Biochemist: The target is a bacterial N-acetyltransferase.

Target sequence: MQFTTTRLRLDVLCETDADALFHYRSDPSVARYQGWCPNSRDEALDFIRSQQQISLDIPDSWLQLAIRLPDGTLIGDLGLHLPPDVQGSYEFGITVAPAYQGKGYAREAAQALLDFLFHTLGARRVHASIDPRNVASAALLRSLGMRQEAHFCESLNVRGEWVDDAIFALLAREWPTADARG

Starting binder: MSDYEEFEVDEEKEERLFEFIYKNAKNPFLYLSAIRRVAARKRSGKRYTRREFLERYKNLVKDAEDLEEFLDR

Folding the sequences together gives this model.
């Protein structure tokens, strides 16, 4: 599975990504609101290897894509969750390394994924869950046209800490067709 | 416990469930999916049979037999 945008290539993570993936995922500013902070390069490598067995037809799986510059540089990752209970409903998440934030890369990558989900897979609904203290993520999701549908106070216990959960969503009829965007 | 008996996850078992998921999730993204699923079930007020609980969580953890053992405690 591969997508190309104006400035990005989205494709499978490979073993040579392990150092870069470990570096940005273990950065405290990135890991603060994430469920994953790898403790070593080997942990990142093991994760990359586990991704080789994931496909779109495996329920209850997260498929992570590399976000790359045209020269192959890994600048982030983009996840797609295939929950077992709801046909045509998808969840995604996105992380961009700090050095590449603030340049519109996250929005560009997410827009390509949303195009694929709504126009190729025929998704009915896409959603994302964030810690609402992550104001950058909330701003990104709103910039994609997503509506905040819920804010659950102290609803999640993440590694022993009770945290809030904000849900953003978008319906197929709210996502422009490729023709309408040009 | 019978596969078809309904049960309720009280606050003590819920706390143990969060700890179990943290230690046993297949990967960190499935960890977040699992804890959100626990929270959503609590909000819905639904009571699950043992079988239903296993079906909803077995794919998120490393070893489904450990989940069965957890539910039986």
């Amino acid at each position: 599975m591969q997508f190309t945008t104006t400035r990005l290539r989205l494709d499978v993570l490979c073993e040579t990504d392990a150092d870069a993936l470990f570096h940005y995922r273990s950065d405290p500013s990135v890991a603060r609101y994430q469920g994953w902070c790898p403790n070593s390069r080997d942990e990142a490598l093991d994760f990359i290897r586990s991704q080789q067995q994931i496909s779109l037809d495996i329920p209850d799986s997260w498929l992570q894509l590399a976000i790359r510059l045209p020269d192959g540089t890994l600048i982030g990752d983009l996840g797609l969750h295939l929950p077992p209970d709801v046909q045509g409903s998808y969840e995604f998440g996105i992380t961009v390394a700090p050095a590449y934030q603030g340049k519109g890369y996250a929005r560009e990558a997410a827009q390509a994924l949303l195009d694929f989900l709504f126009h190729t897979l025929g998704a009915r609904r896409v959603h994302a869950s964030i810690d609402p203290r992550n104001v950058a993520s909330a701003a990104l999701l709103r910039s994609l046209g997503m509506r905040q549908e819920a804010h659950f106070c102290e609803s999640l216990n993440v590694r022993g800490e009770w945290v809030d959960d904000a849900i953003f969503a978008l319906l197929a009829r709210e996502w422009p067709t490729a023709d309408a965007r040009g | 416990m019978s596969d078809y008996e309904e049960f309720e996850v009280d606050e003590e078992k819920e706390e143990r469930l969060f700890e179990f998921i943290y230690k046993n999730a297949k990967n960190p993204f499935l960890y977040l999916s699992a804890i959100r699923r626990v929270a959503a079930r609590k909000r819905s007020g639904k009571r699950y049979t043992r079988r239903e609980f296993l079906e909803r969580y077995k794919n998120l953890v490393k070893d489904a037999e450990d989940l069965e053992e957890f539910l039986d405690r």

Structural biologist: Every structure here, and every gain, loss or tie in binding, is a computational estimate rather than a measurement.

Biochemist: For binding to the target, is the F29->N variant an upgrade or a downgrade?

Structural biologist: A large predicted downgrade. F29, in the binder's second helix, nestles among target R25, W36, F47, W62 and Q64, and its backbone hydrogen-bonds to W62. Asparagine only touches W62 and hydrogen-bonds to Q64. A small amide probably cannot replace a phenyl ring in this aromatic pocket. The starting design remains our template, the best design so far.

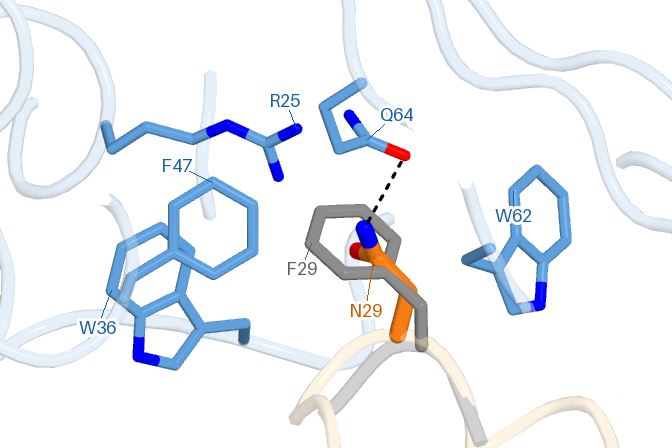
F29->N with target R25, W36, F47, W62 and Q64; the old side chain is gray, the new one orange and the target residues blue. Throughout, dashed lines are the polar contacts of just the one model drawn; the text counts only contacts that most of the models share.

Biochemist: L17->M, F18->R and A39->S: keep or toss, binding-wise?

Structural biologist: Toss; predicted binding worsens sharply. In the template's first helix, F18 rests against target N157 and W162, while L17 has no lasting contact. Binder A39, in helix two, grazes target S155 and L156. The variant cannot be placed reliably on the target. Losing the ring beside W162 is a plausible cause, but that change is not isolated.

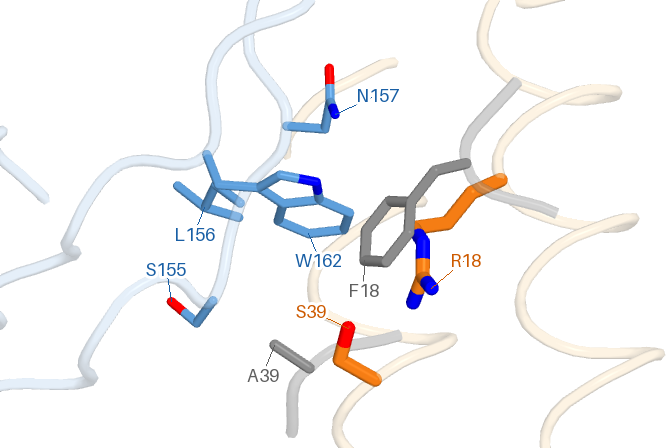
F18->R and A39->S near target S155, L156, N157 and W162.

Biochemist: True or false: F29->T, Y31->D and R36->W together weaken binding.

Structural biologist: True, it is predicted to become far weaker. Besides F29, two other helix-two contacts are at stake. Binder Y31 lies against target V158 and hydrogen-bonds to the backbone of R159. Binder R36 touches target S129 and L156 and forms a salt bridge with D165. No dependable complex emerges, perhaps because pocket filling, hydrogen bonding and charge pairing all suffer together.

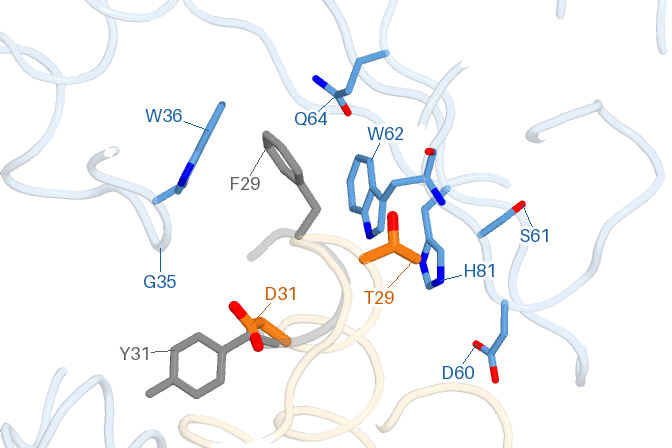
F29->T and Y31->D, laid onto the template's pose, with target G35, W36, D60, W62, Q64 and H81.

Biochemist: How do L30->A, R43->E and L60->P change affinity?

Structural biologist: They are expected to lower it greatly. In the template, helix-two L30 touches target D60 and W62, binder R43 leans on target F152, and helix-three L60 meets target D60. The variant's placement is uncertain. Proline may disrupt the third helix, though the charge reversal could matter too.

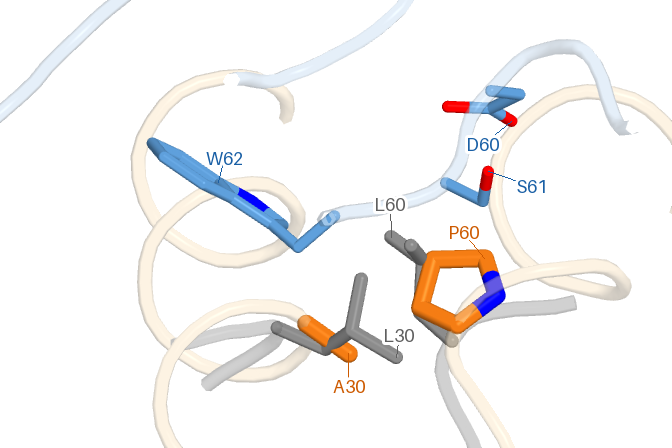
L30->A and L60->P beside target D60, S61 and W62.

Biochemist: Is P28->I an upgrade or a downgrade?

Structural biologist: A steep downgrade in modelled binding. Binder P28 sits early in helix two, against target W36, and with isoleucine there is no convincing bound arrangement. Proline often suits the start of a helix, so its compact ring may both fit against the tryptophan and position neighbouring binder F29.

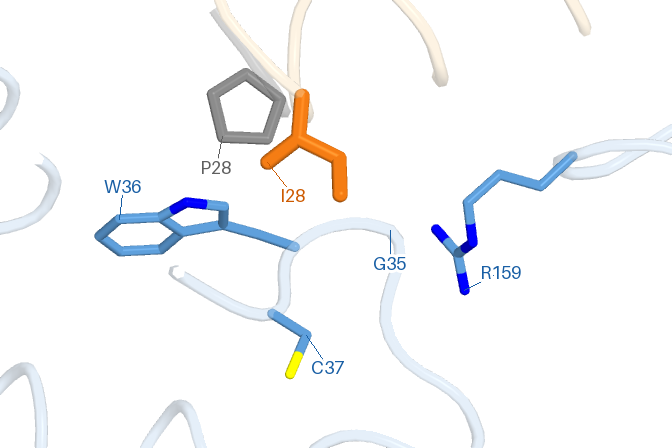
P28->I, overlaid on the template's pose, with target G35, W36, C37 and R159.

Biochemist: R36->P with N59->Y: keep or toss?

Structural biologist: Toss; computed binding is much worse, with no trustworthy pose. Proline cannot reproduce binder R36's salt bridge to target D165, and in mid-helix it may bend the main contact surface. Binder N59, in helix three, only brushes target D60, but tyrosine there could share the blame.

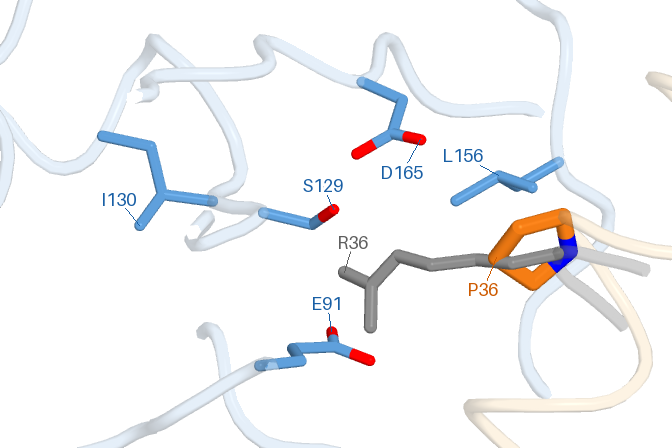
R36->P, placed on the template's pose, with target E91, S129, I130, L156 and D165.

Biochemist: True or false: F29->A, A39->T and R43->M make a weaker binder.

Structural biologist: True, much weaker by prediction. Alanine offers just a methyl group to the pocket F29 fills, threonine adds a branch near target S155 and L156, and methionine removes the charge beside target F152. The variant has no reliable placement. I suspect the emptied pocket most, since replacing F29 alone is already costly.

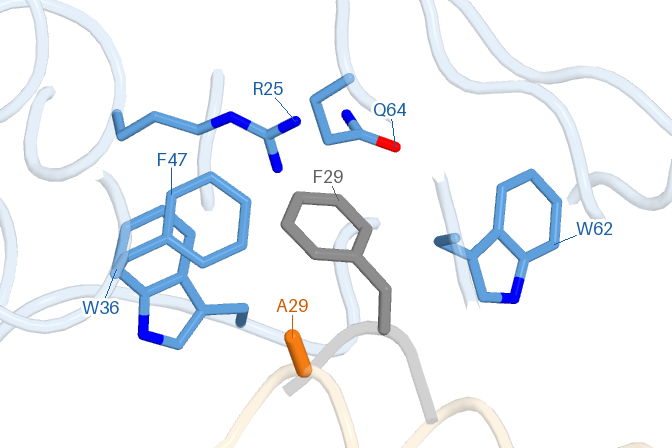
F29->A with target R25, W36, F47, W62 and Q64.

Biochemist: How does I35->W change affinity for the target?

Structural biologist: Predicted affinity falls a long way. Binder I35, in helix two, sits against target V158. Tryptophan instead contacts target N157 and W162 and hydrogen-bonds to the N157 backbone. Although contacts appear elsewhere, binder F18 loses target W162, binder Y22 loses target R159, and binder Y31 loses its hydrogen bond to that arginine's backbone. The bulky ring seems to unsettle its neighbours.

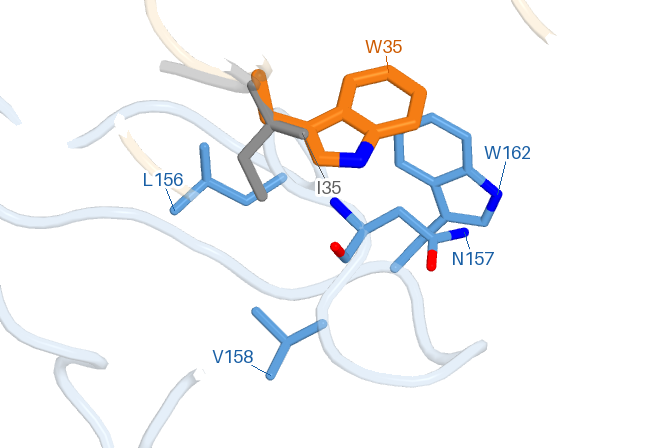
I35->W beside target L156, N157, V158 and W162.

Biochemist: Is the variant with Y22->D, L30->I and I35->L an upgrade or a downgrade?

Structural biologist: A predicted upgrade, and it becomes the template. In helix one, binder Y22 simply lies against target R159; aspartate keeps that contact and adds a salt bridge. Binder I30 still meets target D60 and W62, and binder L35 still meets target V158. The charge pair is an attractive explanation, but either reshaped hydrophobic side chain could also help.

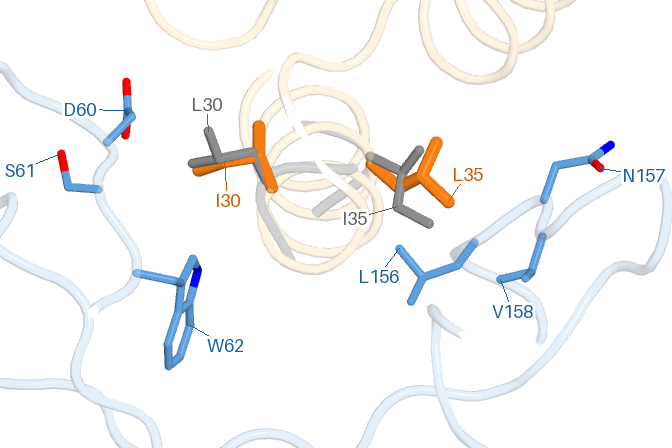
L30->I and I35->L with target D60, S61, W62, L156, N157 and V158.

Biochemist: I30->A: keep or toss, binding-wise?

Structural biologist: Either; predicted binding is about the same, and the template retains I30. Alanine gives up steady contact with target D60 and W62. Binder F18 also loses target N157 and W162, while binder Y31 gains target V158. The packing at position 30 appears dispensable.

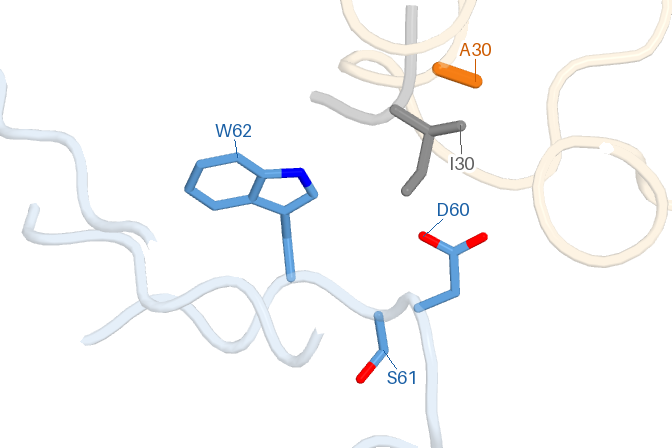
I30->A near target D60, S61 and W62.

Biochemist: True or false: P28->M with S33->W weakens binding.

Structural biologist: True, and the predicted loss is large. In the template's second helix, P28 touches target W36 and S33 hydrogen-bonds to target W62. The variant finds no well-defined position. Tryptophan may be too big for the serine's space, though losing the proline might be enough by itself.

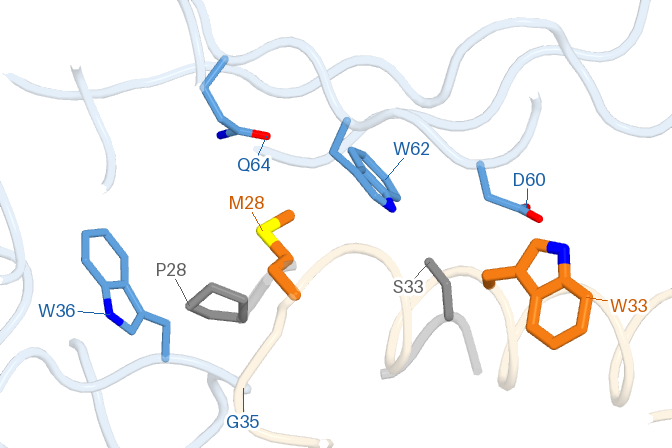
P28->M and S33->W, laid onto the template's pose, with target G35, W36, D60, W62 and Q64.

Biochemist: What does F29->S do to affinity?

Structural biologist: It is expected to lower it severely. Serine preserves the backbone hydrogen bond to target W62, but all the ring's packing disappears and the binder shifts. That suggests the backbone bond cannot hold the binder in place without a filled pocket.

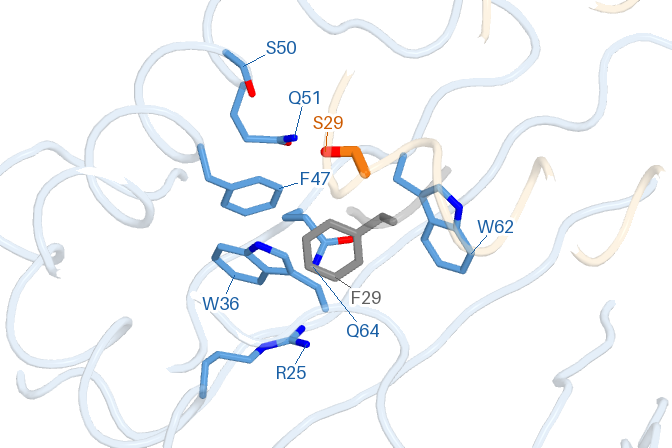
F29->S with target residues including R25, W36, F47, W62 and Q64.

Biochemist: And N59->F, upgrade or downgrade?

Structural biologist: A downgrade in predicted binding. Binder N59 skims the target loop at I58, P59 and D60. Phenylalanine makes fuller contact with P59 and D60, while binder A39 loses target S155. Extra bulk at this edge may slightly disturb the fit elsewhere.

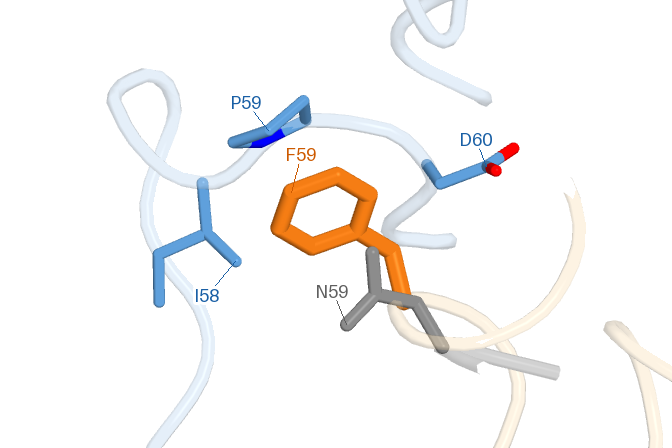
N59->F beside target I58, P59 and D60.

Biochemist: F29->P, L32->D and L54->Y: keep or toss?

Structural biologist: Toss; modelled binding drops heavily, leaving no credible complex. Proline removes the ring from the pocket, and aspartate puts a charge where helix-two L32 lies against target G35 and V158. Either could be damaging. Binder L54, in helix three, has no consistent target contact, and its part is unknown.

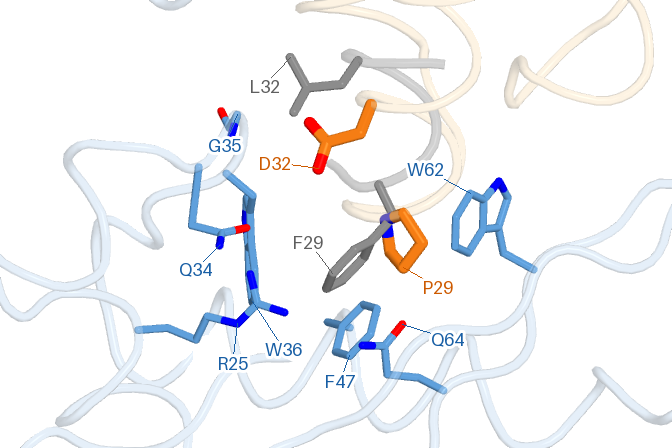
F29->P and L32->D with target R25, Q34, G35, W36, F47, W62 and Q64.

Biochemist: True or false: R41->F makes a weaker binder.

Structural biologist: False, it is predicted to bind more strongly, and F41 joins the template. Neither side chain at this helix-two position steadily touches the target. Elsewhere, binder I30 gains target H81 and binder A39 loses target S155. These contacts do not really explain the gain, which may arise within the binder's own fold.

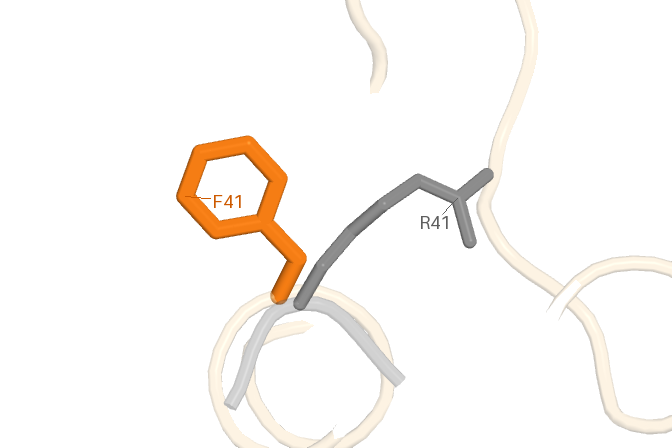
R41->F, with no target residue close enough to be drawn.

Biochemist: How do D22->E, F29->Y and D63->N change affinity?

Structural biologist: They lower the computed affinity. Binder E22 still touches target R159, and binder loop position 63 has no steady contact either way. Tyrosine retains target F47 and Q64 and hydrogen-bonds to Q64, but loses R25, W36 and W62, including the backbone bond. The pocket may accommodate the added hydroxyl poorly, although the other mutations cannot be ruled out.

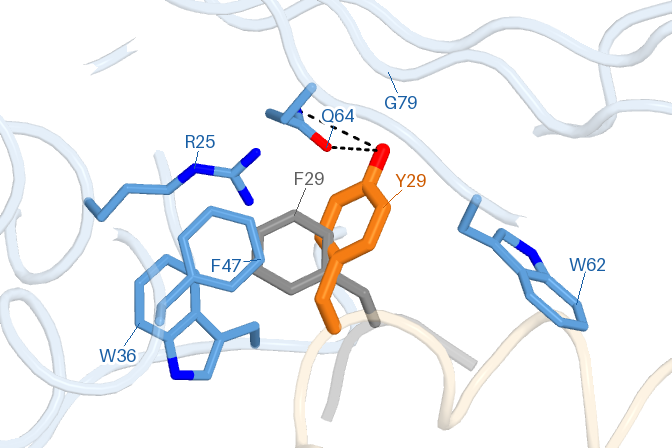
F29->Y with target R25, W36, F47, W62, Q64 and G79.

Biochemist: Is E14->A with Y57->F an upgrade or a downgrade?

Structural biologist: An upgrade in predicted binding, so both enter the template. Binder E14, in helix one, just grazes target S155, and alanine makes no lasting contact. Nor does either residue at position 57 in helix three. The interface offers no clear explanation. Alanine might steady its helix, or phenylalanine might improve internal packing.

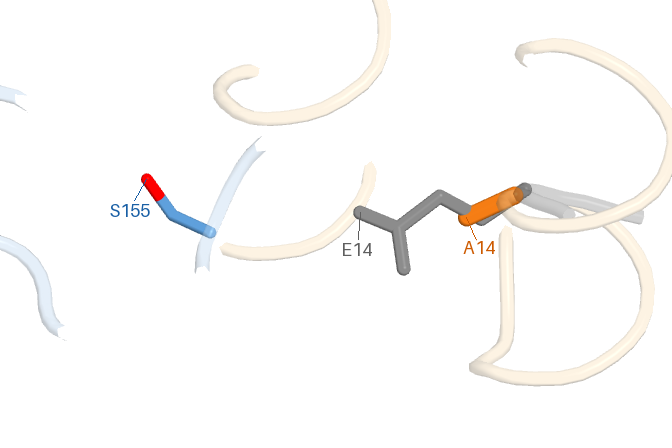
E14->A near target S155.

Biochemist: Y31->F, R37->L and R43->L: keep or toss?

Structural biologist: Toss; predicted binding is far poorer, and the pose is unresolved. Phenylalanine lacks the hydroxyl that binder Y31 offers to the target R159 backbone. Leucine cannot replace the salt bridge from helix-two R37 to target D60, and binder R43's contact with target F152 is also at risk. Hydrophobic groups seem poor substitutes here, though the individual costs are unknown.

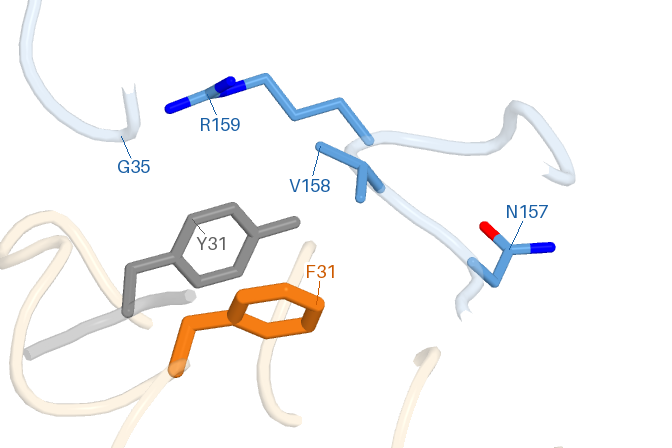
Y31->F, overlaid on the template's pose, with target G35, N157, V158 and R159.

Biochemist: Which design comes out best overall?

Structural biologist: The one carrying E14->A, Y22->D, L30->I, I35->L, R41->F and Y57->F. It is predicted to bind far better than the start, with a confidently modelled interface.

Final binder: MSDYEEFEVDEEKAERLFEFIDKNAKNPFIYLSALRRVAAFKRSGKRYTRREFLERFKNLVKDAEDLEEFLDR

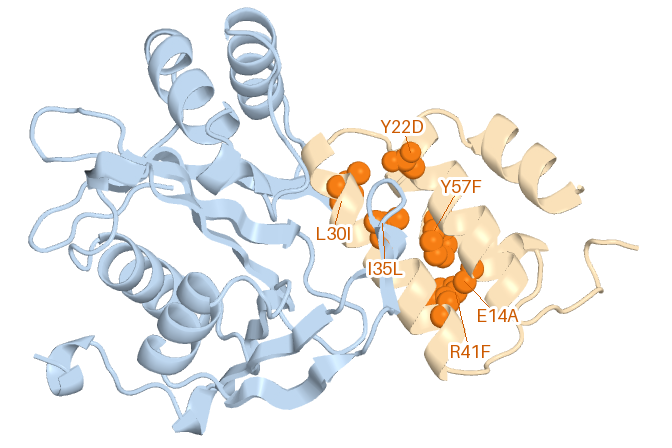
The final complex, with the target pale blue, the binder pale orange and side chains that differ from the start as orange spheres.

Biochemist: So what does this target want from a binder?

Structural biologist: The predictions favor a helix that sets phenylalanine 29 into the pocket of target R25, W36, F47, W62 and Q64, preceded by proline against target W36. At binder position 35, they favor a medium aliphatic side chain against target V158. Single mutations support those three choices.

The best model also keeps binder F18 against target W162, L32 against target G35 and V158, and R43 against target F152. Binder Y31 and S33 hydrogen-bond to the target's R159 backbone and W62, respectively, while binder R36 and R37 pair with target D165 and D60. These look worth preserving, though the evidence comes from combined mutations. Aspartate at binder position 22 may suit target R159, but its salt bridge does not persist in the final model.

Binder position 30 tolerates a small side chain, and positions away from the interface, such as 41, can raise predicted affinity. The predictions argue against small or polar residues at 29, replacing P28, and bulky aromatics at 35 or 59. More tentatively, they discourage adding prolines within helices or removing the arginines that meet the target's aspartates.